The target is a DUF2793 domain-containing protein from Hahella, possibly a single domain of it.

Target sequence, whose residues carry no prefix: MSARTDPNLGLNYGWSTGESGWAAGMDANLKRLGALVGLSVKGRHTSAPPATAQEGDRYLIPVNATGEWENKAGQVAVRIQNAWDYYTPQTGWLCFVEEEARLCAYTGTDWSAGVSL

Starting antibody Fv, numbered sequentially along its heavy (H:) and light (L:) chains: VH: DVQLQESGPSLVKPSQTLSLTCSVTGDSITRYNWSWIRKFPGNRLEYMGYVYNKDNKYYNPSLKSRISITRDTSKNQYYLDLNSVTTEDTATYYCANAAGDYWGQGTLVTVSA VL: DIVLTQSPATLSVTPGNSVSLSCRASQSVYLQLHWYQQKSHESPRLLIKYARERVSGIPSRFRGRGRGTRFRLSINSVETEDFGMYFCQQILEEPLTFGGGTKLEIK

In silico complex, binder last:
């Protein structure tokens, strides 16, 4: 049976016994889970990928972003393996914005202003 | 595990080019953004710039067109070139990754006639 | 450029007492600020990242506080190994400027 994609989080599953190439799908799952479970971002006012970003740092890409983040407003950027992975949010995703101390939700079109914690 | 070592001249004459090498061991240079920082007499630190590759780099405008930061992945090294130096460029020069986790020991460069 | 002003320039303290070092930014840097320690004849060491996050291996007596334009580094019960220079650095926008430093010395 070929790998399938779960309809909610988009995780890969269902490899056949002895199927080669499954590691790439599993790595994608682990990276996605590591990026999105307990989503907390450094900020949403950083308009270009910061050179100082460390492994595991996450950001919400603001409007008017530049550089590699151009045209990715609203996405979650994750620094991993000296590169940026990007995740498009779905309605109801939650995100703690550390620089504001606010819990925000994706409304389907944008991230909410959030509630102070 | 990652170690950085600066090398180059300790004395440079005015109007010459200051050239320094940072040798990286313990990991591939391609895994990090690499910066140069200098410390002047009087303990003032200045961020000079960084390099990742030819399309992803930054130079402090205070250094204008005098500065170039490059890398050589085959030697696992990156470099600082600072043109047209004056005595005001006398400082301890550090190589570091841009995130600030790894630093070389620093090398004092004196600019003197 | 974002200017960081550190105060005091020198702080004398008896080991065992607590201190607080100040860093003020000329404009908001949100939480995008790092703290470094530099002892004599050593390279800078990253202590606190993103204003408040202690780097792994840094003793819990070091604590970062603040946001926006006003930041503090606290050291509770200063130990003799803590004496040296302390620098803040803003990482919001290039050039990634440093403060002028605070020298922590034995009283």

All structures and outcomes here are computed predictions, not measurements, and real binding may differ.

The first mutant, H:R31K in CDR-H1, leaves predicted binding about the same. The starting design has no reliably modelled pose, and the lysine, which preserves the positive charge, only grazes the target's Asn82. The starting design remains the incumbent, the best so far.

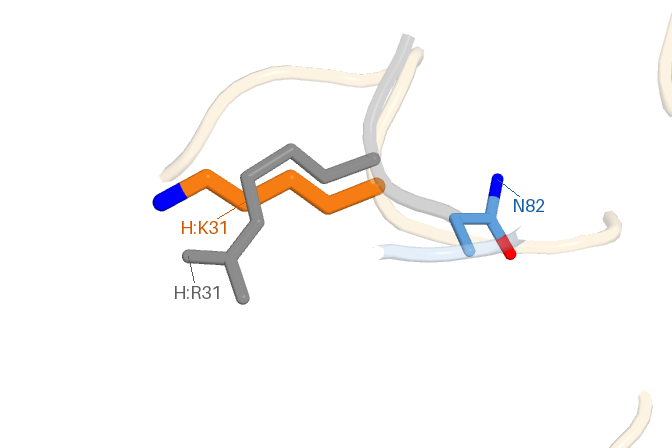
H:R31K beside Asn82, with the old side chain gray, the new one orange and target residues blue. Each close-up shows one of several predicted models, with close polar atoms joined by dashes; some don't hold up in repeat predictions, and the text doesn't count them.

At the next position, H:Y32T is probably inferior by the score and is set aside. A small polar side chain replaces an aromatic ring, but neither design settles into a dependable pose, so contacts offer no explanation.

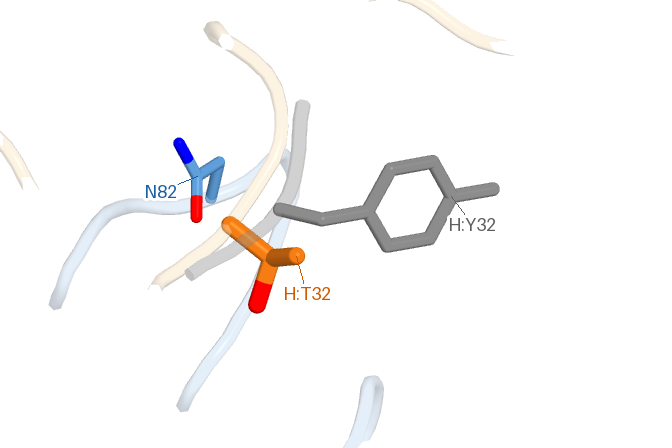
H:Y32T with the target's Asn82.

H:A99V, in CDR-H3, gives a poorer predicted binder and is dropped. The pose is again uncertain with either residue. Branched valine may need more room than this position allows.

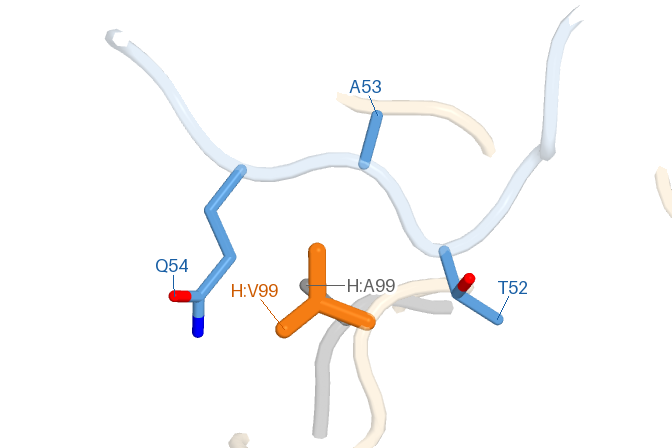
H:A99V with the target's Thr52, Ala53 and Gln54.

With H:R31T, predicted binding improves, and the mutant becomes the incumbent. Threonine only brushes Asn82, as lysine did, so that contact does not explain the gain. A short, neutral side chain may simply be easier to accommodate than a long, charged one.

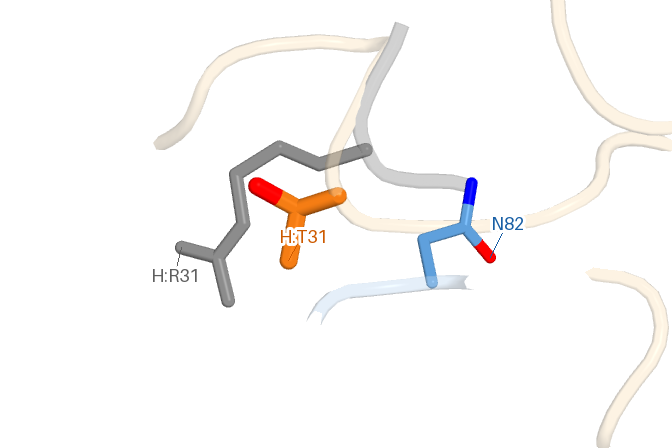
H:R31T with the target's Asn82.

L:Y50F, in CDR-L2, is superior by the score and is kept. Tyrosine rests against Lys42 and Asp57 and hydrogen bonds to the latter, while phenylalanine retains only the Lys42 contact. The ring, which can lie along the lysine's hydrocarbon stem, seems to be the useful part; the hydroxyl's bond may not repay the cost of shedding water.

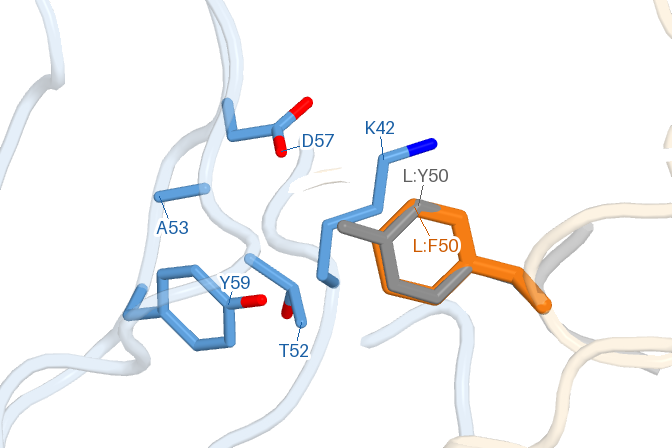
L:Y50F with the target's Lys42, Thr52, Ala53, Asp57 and Tyr59.

The CDR-L3 mutation L:I91N sharply reduces predicted binding and is rejected. Isoleucine packs against Thr52, whereas asparagine leaves the complex without a reliable pose. A polar amide is presumably a poor substitute for nonpolar contact with the threonine.

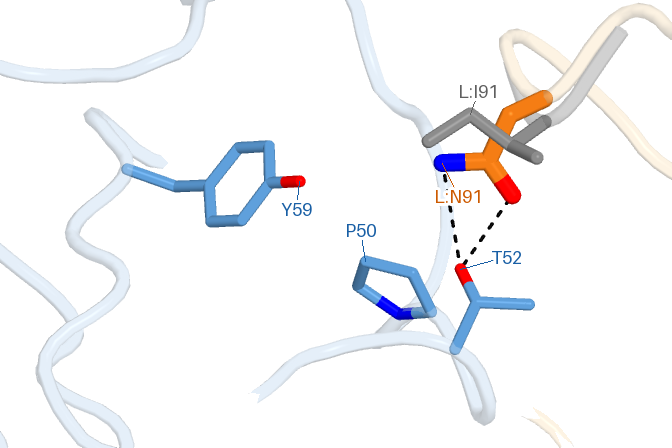
L:I91N with the target's Pro50, Thr52 and Tyr59.

H:N53H, in CDR-H2, scores about level with the incumbent, which stays. Asparagine hydrogen bonds to both the side chain and backbone of Asn82, and histidine bonds to Glu68 instead. One polar partner apparently compensates for the other.

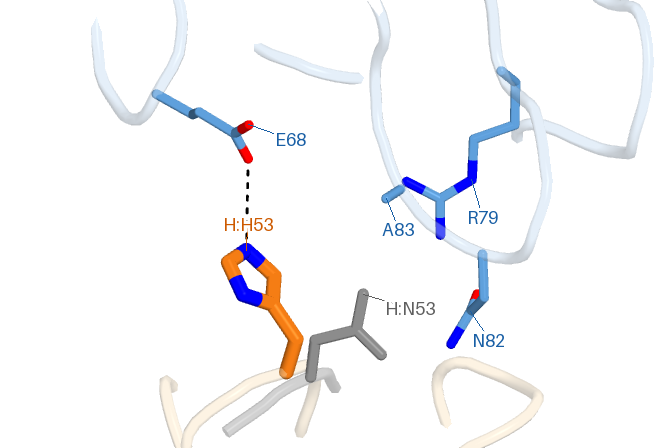
H:N53H with the target's Glu68, Arg79, Asn82 and Ala83.

H:Y50H, also in CDR-H2, makes a better predicted binder and is carried forward. Both rings sit against Ala51, and H:Asn53 actually loses its bond to the Asn82 backbone. The smaller ring may fit more comfortably, but the contacts alone do not account for the improvement.

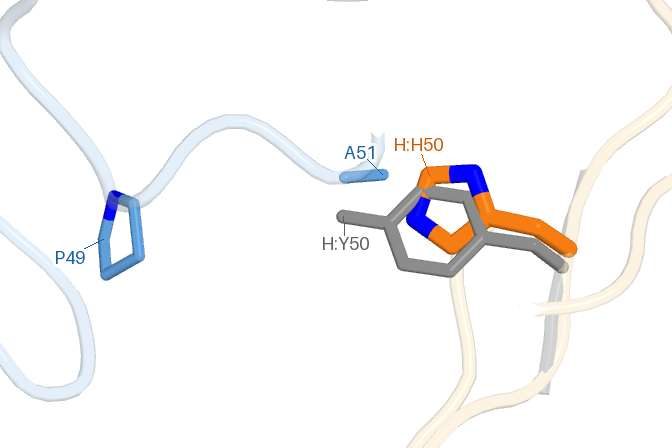
H:Y50H with the target's Pro49 and Ala51.

L:F50A is far inferior by the score, so phenylalanine is retained. The ring that lay against Lys42 is gone, and the pose becomes uncertain. Together with the tyrosine comparison, this suggests that the position needs aromatic bulk but no hydroxyl.

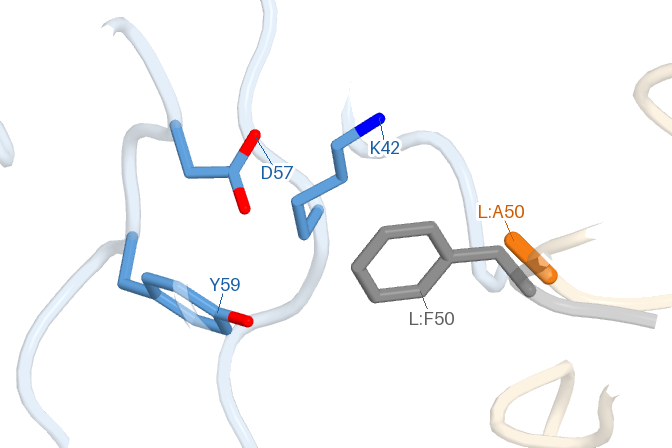
L:F50A with the target's Lys42, Asp57 and Tyr59.

Predicted binding falls steeply for the double mutant H:A99G/L:L31N, which is discarded. In the incumbent, H:Ala99 contacts Thr52 and Gln54, and L:Leu31 of CDR-L1 contacts Glu99; the mutant has no dependable pose. Both mutations remove nonpolar surface, and glycine also loosens the backbone, but their effects cannot be separated.

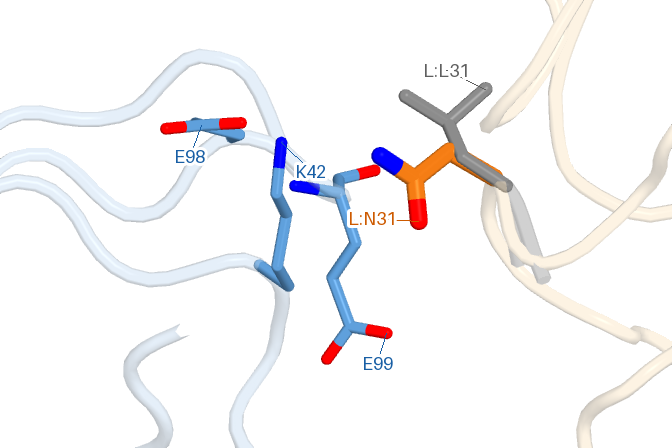
L:L31N with the target's Lys42, Glu98 and Glu99.

L:L31R improves predicted binding and becomes the incumbent. Arginine keeps leucine's packing against Glu99 and adds a hydrogen bond to the Glu98 backbone, although the framework residue L:Arg67 loses its contacts with Glu100 and the Glu99 backbone. A long, positive side chain plausibly suits this loop of consecutive glutamates, even without a salt bridge.

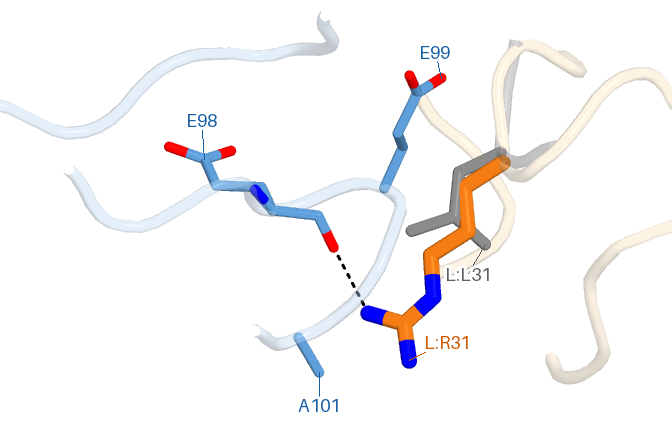
L:L31R with the target's Glu98, Glu99 and Ala101.

The CDR-H1 pair H:Y32S/H:N33D is a poorer predicted binder and is not kept. Serine, like tyrosine, scarcely reaches Asn82. H:Asn33 hydrogen bonds to Arg79 and the Ala51 backbone, whereas aspartate forms only a salt bridge with Arg79. New packing by H:Tyr52 on Ala51 and H:Asn53 on Asn82 does not compensate. The lost backbone bond may matter, but so may the lost ring.

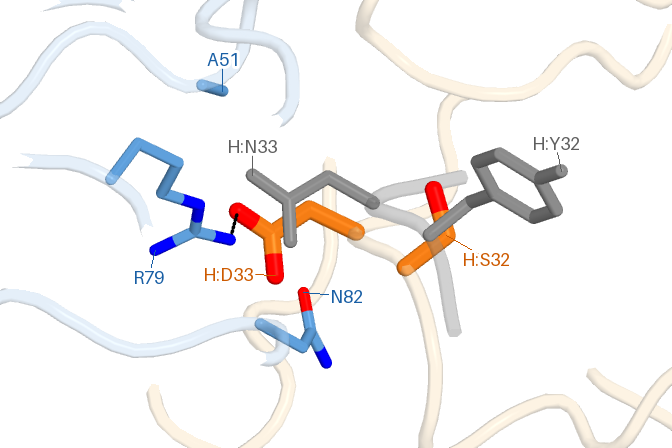
H:Y32S/H:N33D with the target's Ala51, Arg79 and Asn82.

H:D55G/L:R52K, spanning CDR-H2 and CDR-L2, is superior by the score, and both mutations are adopted. Neither position touches the target consistently, before or after. Elsewhere, H:Asn33 and H:Tyr52 gain packing against Ala51 and H:Asn53 gains a hydrogen bond to Arg79, while the H:Thr30 backbone loses its bond to Asn82. The benefit appears indirect, perhaps through a resettling of CDR-H2, and cannot be assigned to either mutation.

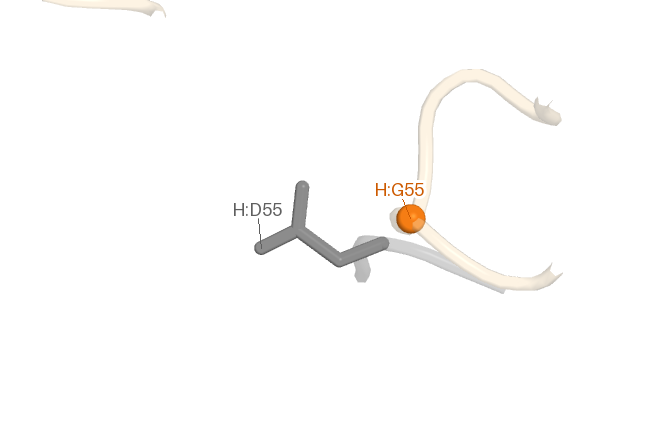
H:D55G, with no target residue near enough to be drawn.

L:Y30Q, in CDR-L1, yields a much poorer predicted binder and is rejected. Tyrosine lies against His45 and Glu99, and with glutamine the model no longer finds a convincing pose. A flexible amide probably cannot replace the broad, flat face of a ring.

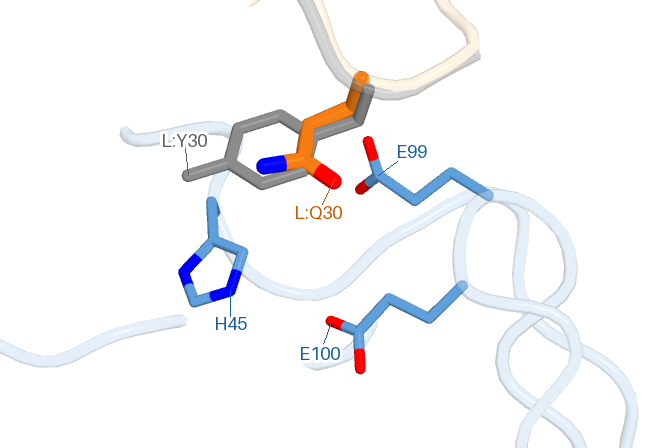
L:Y30Q with the target's His45, Glu99 and Glu100.

After H:T31N, predicted binding is essentially unchanged, and threonine stays. Asparagine turns a glancing contact with Asn82 into packing and a hydrogen bond. The lack of benefit suggests that this bond merely replaces one with water.

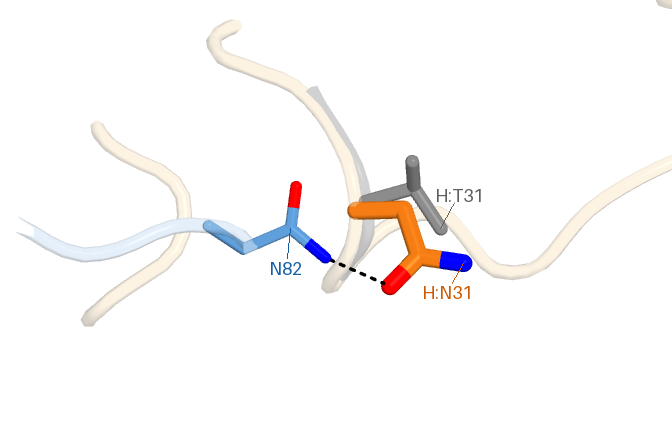
H:T31N with the target's Asn82.

H:N33Y greatly reduces predicted binding and is dropped. Tyrosine packs against Ala51 and Arg79 and hydrogen bonds to the arginine, but forfeits asparagine's bond to the Ala51 backbone. H:Tyr52 also loses its Ala51 contact, and L:Arg31 its bond to the Glu98 backbone, suggesting that the bulky ring shifts the whole Fv.

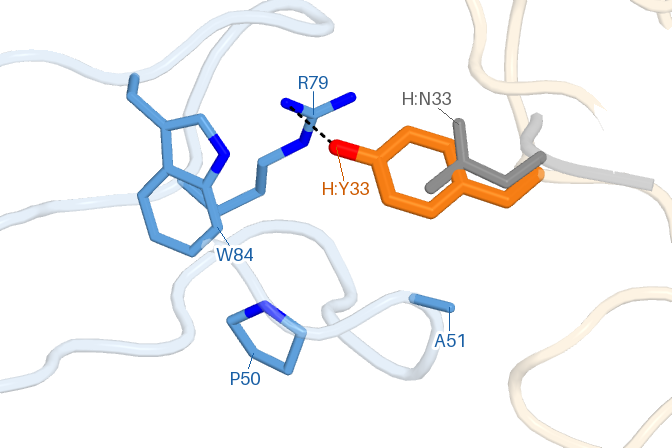
H:N33Y with the target's Pro50, Ala51, Arg79 and Trp84.

L:Y30W is roughly equal by the score and does not displace the incumbent. Tryptophan preserves the packing against His45 and Glu99 and extends it to Glu100, which L:Arg67 now also touches. Given the glutamine result, an aromatic ring seems important here, while a larger one adds little.

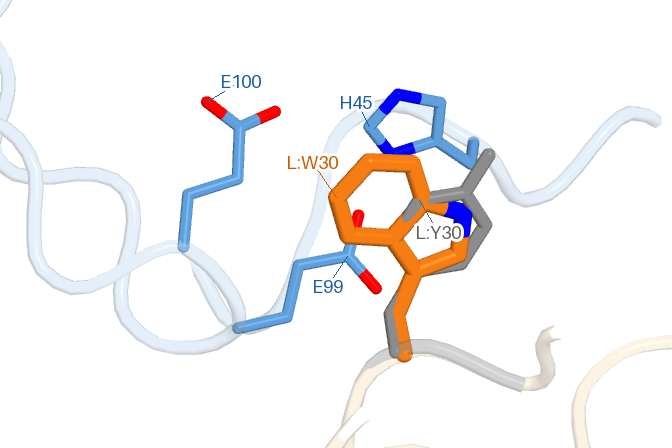
L:Y30W with the target's His45, Glu99 and Glu100.

The best design overall is therefore the one reached with H:D55G/L:R52K, and it carries H:R31T/H:Y50H/H:D55G/L:L31R/L:Y50F/L:R52K. It is a far better predicted binder than the starting design, with a confidently modelled interface.

Its sequence is: VH: DVQLQESGPSLVKPSQTLSLTCSVTGDSITTYNWSWIRKFPGNRLEYMGHVYNKGNKYYNPSLKSRISITRDTSKNQYYLDLNSVTTEDTATYYCANAAGDYWGQGTLVTVSA VL: DIVLTQSPATLSVTPGNSVSLSCRASQSVYRQLHWYQQKSHESPRLLIKFAKERVSGIPSRFRGRGRGTRFRLSINSVETEDFGMYFCQQILEEPLTFGGGTKLEIK

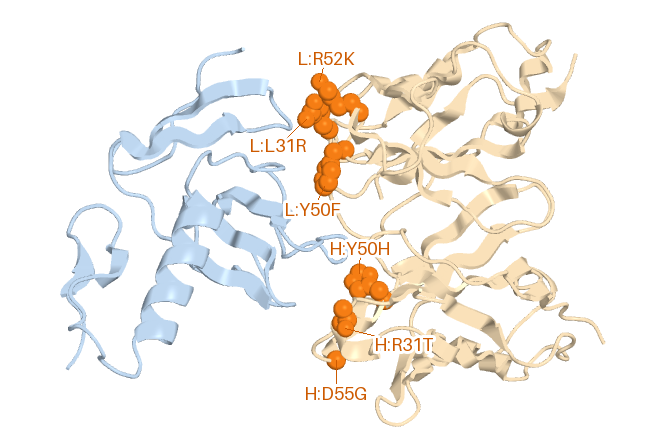
The final complex, with the target pale blue, the binder pale orange and side chains that differ from the start as orange spheres.

Against this target, the predictions favor a close fit around the loop bearing Ala51, Thr52 and Gln54. H:Asn33, H:His50, H:Tyr52 and H:Ala98 surround Ala51, with the compact asparagine bonding to its backbone and histidine preferred to tyrosine at H:50. Thr52 is met by nonpolar side chains, the small H:Ala99 and the larger L:Ile91, and Gln54 by hydrogen bonds from H:Asp101 and L:Lys49. Nearby, the polar H:Asn53 bonds to Arg79 and the Asn82 backbone, H:Lys54 pairs with Glu68, and a short, neutral residue serves at H:31.

On the light chain, the predictions favor aromatic rings at L:50, ideally phenylalanine against Lys42, and at L:30, against His45 and Glu99. The acidic loop from Glu98 to Glu100 suits arginine at L:31, supported by hydrogen bonds from L:Gln32 and L:Arg67, while L:Glu53 forms a salt bridge with Lys42.

The changes to avoid are removing either light-chain ring, making L:91 polar and enlarging H:33 or H:99; shrinking H:Tyr32 is probably unhelpful too. An added hydrogen bond or salt bridge does not by itself improve predicted binding, and preserving the packing and the bond to the Ala51 backbone appears to matter more.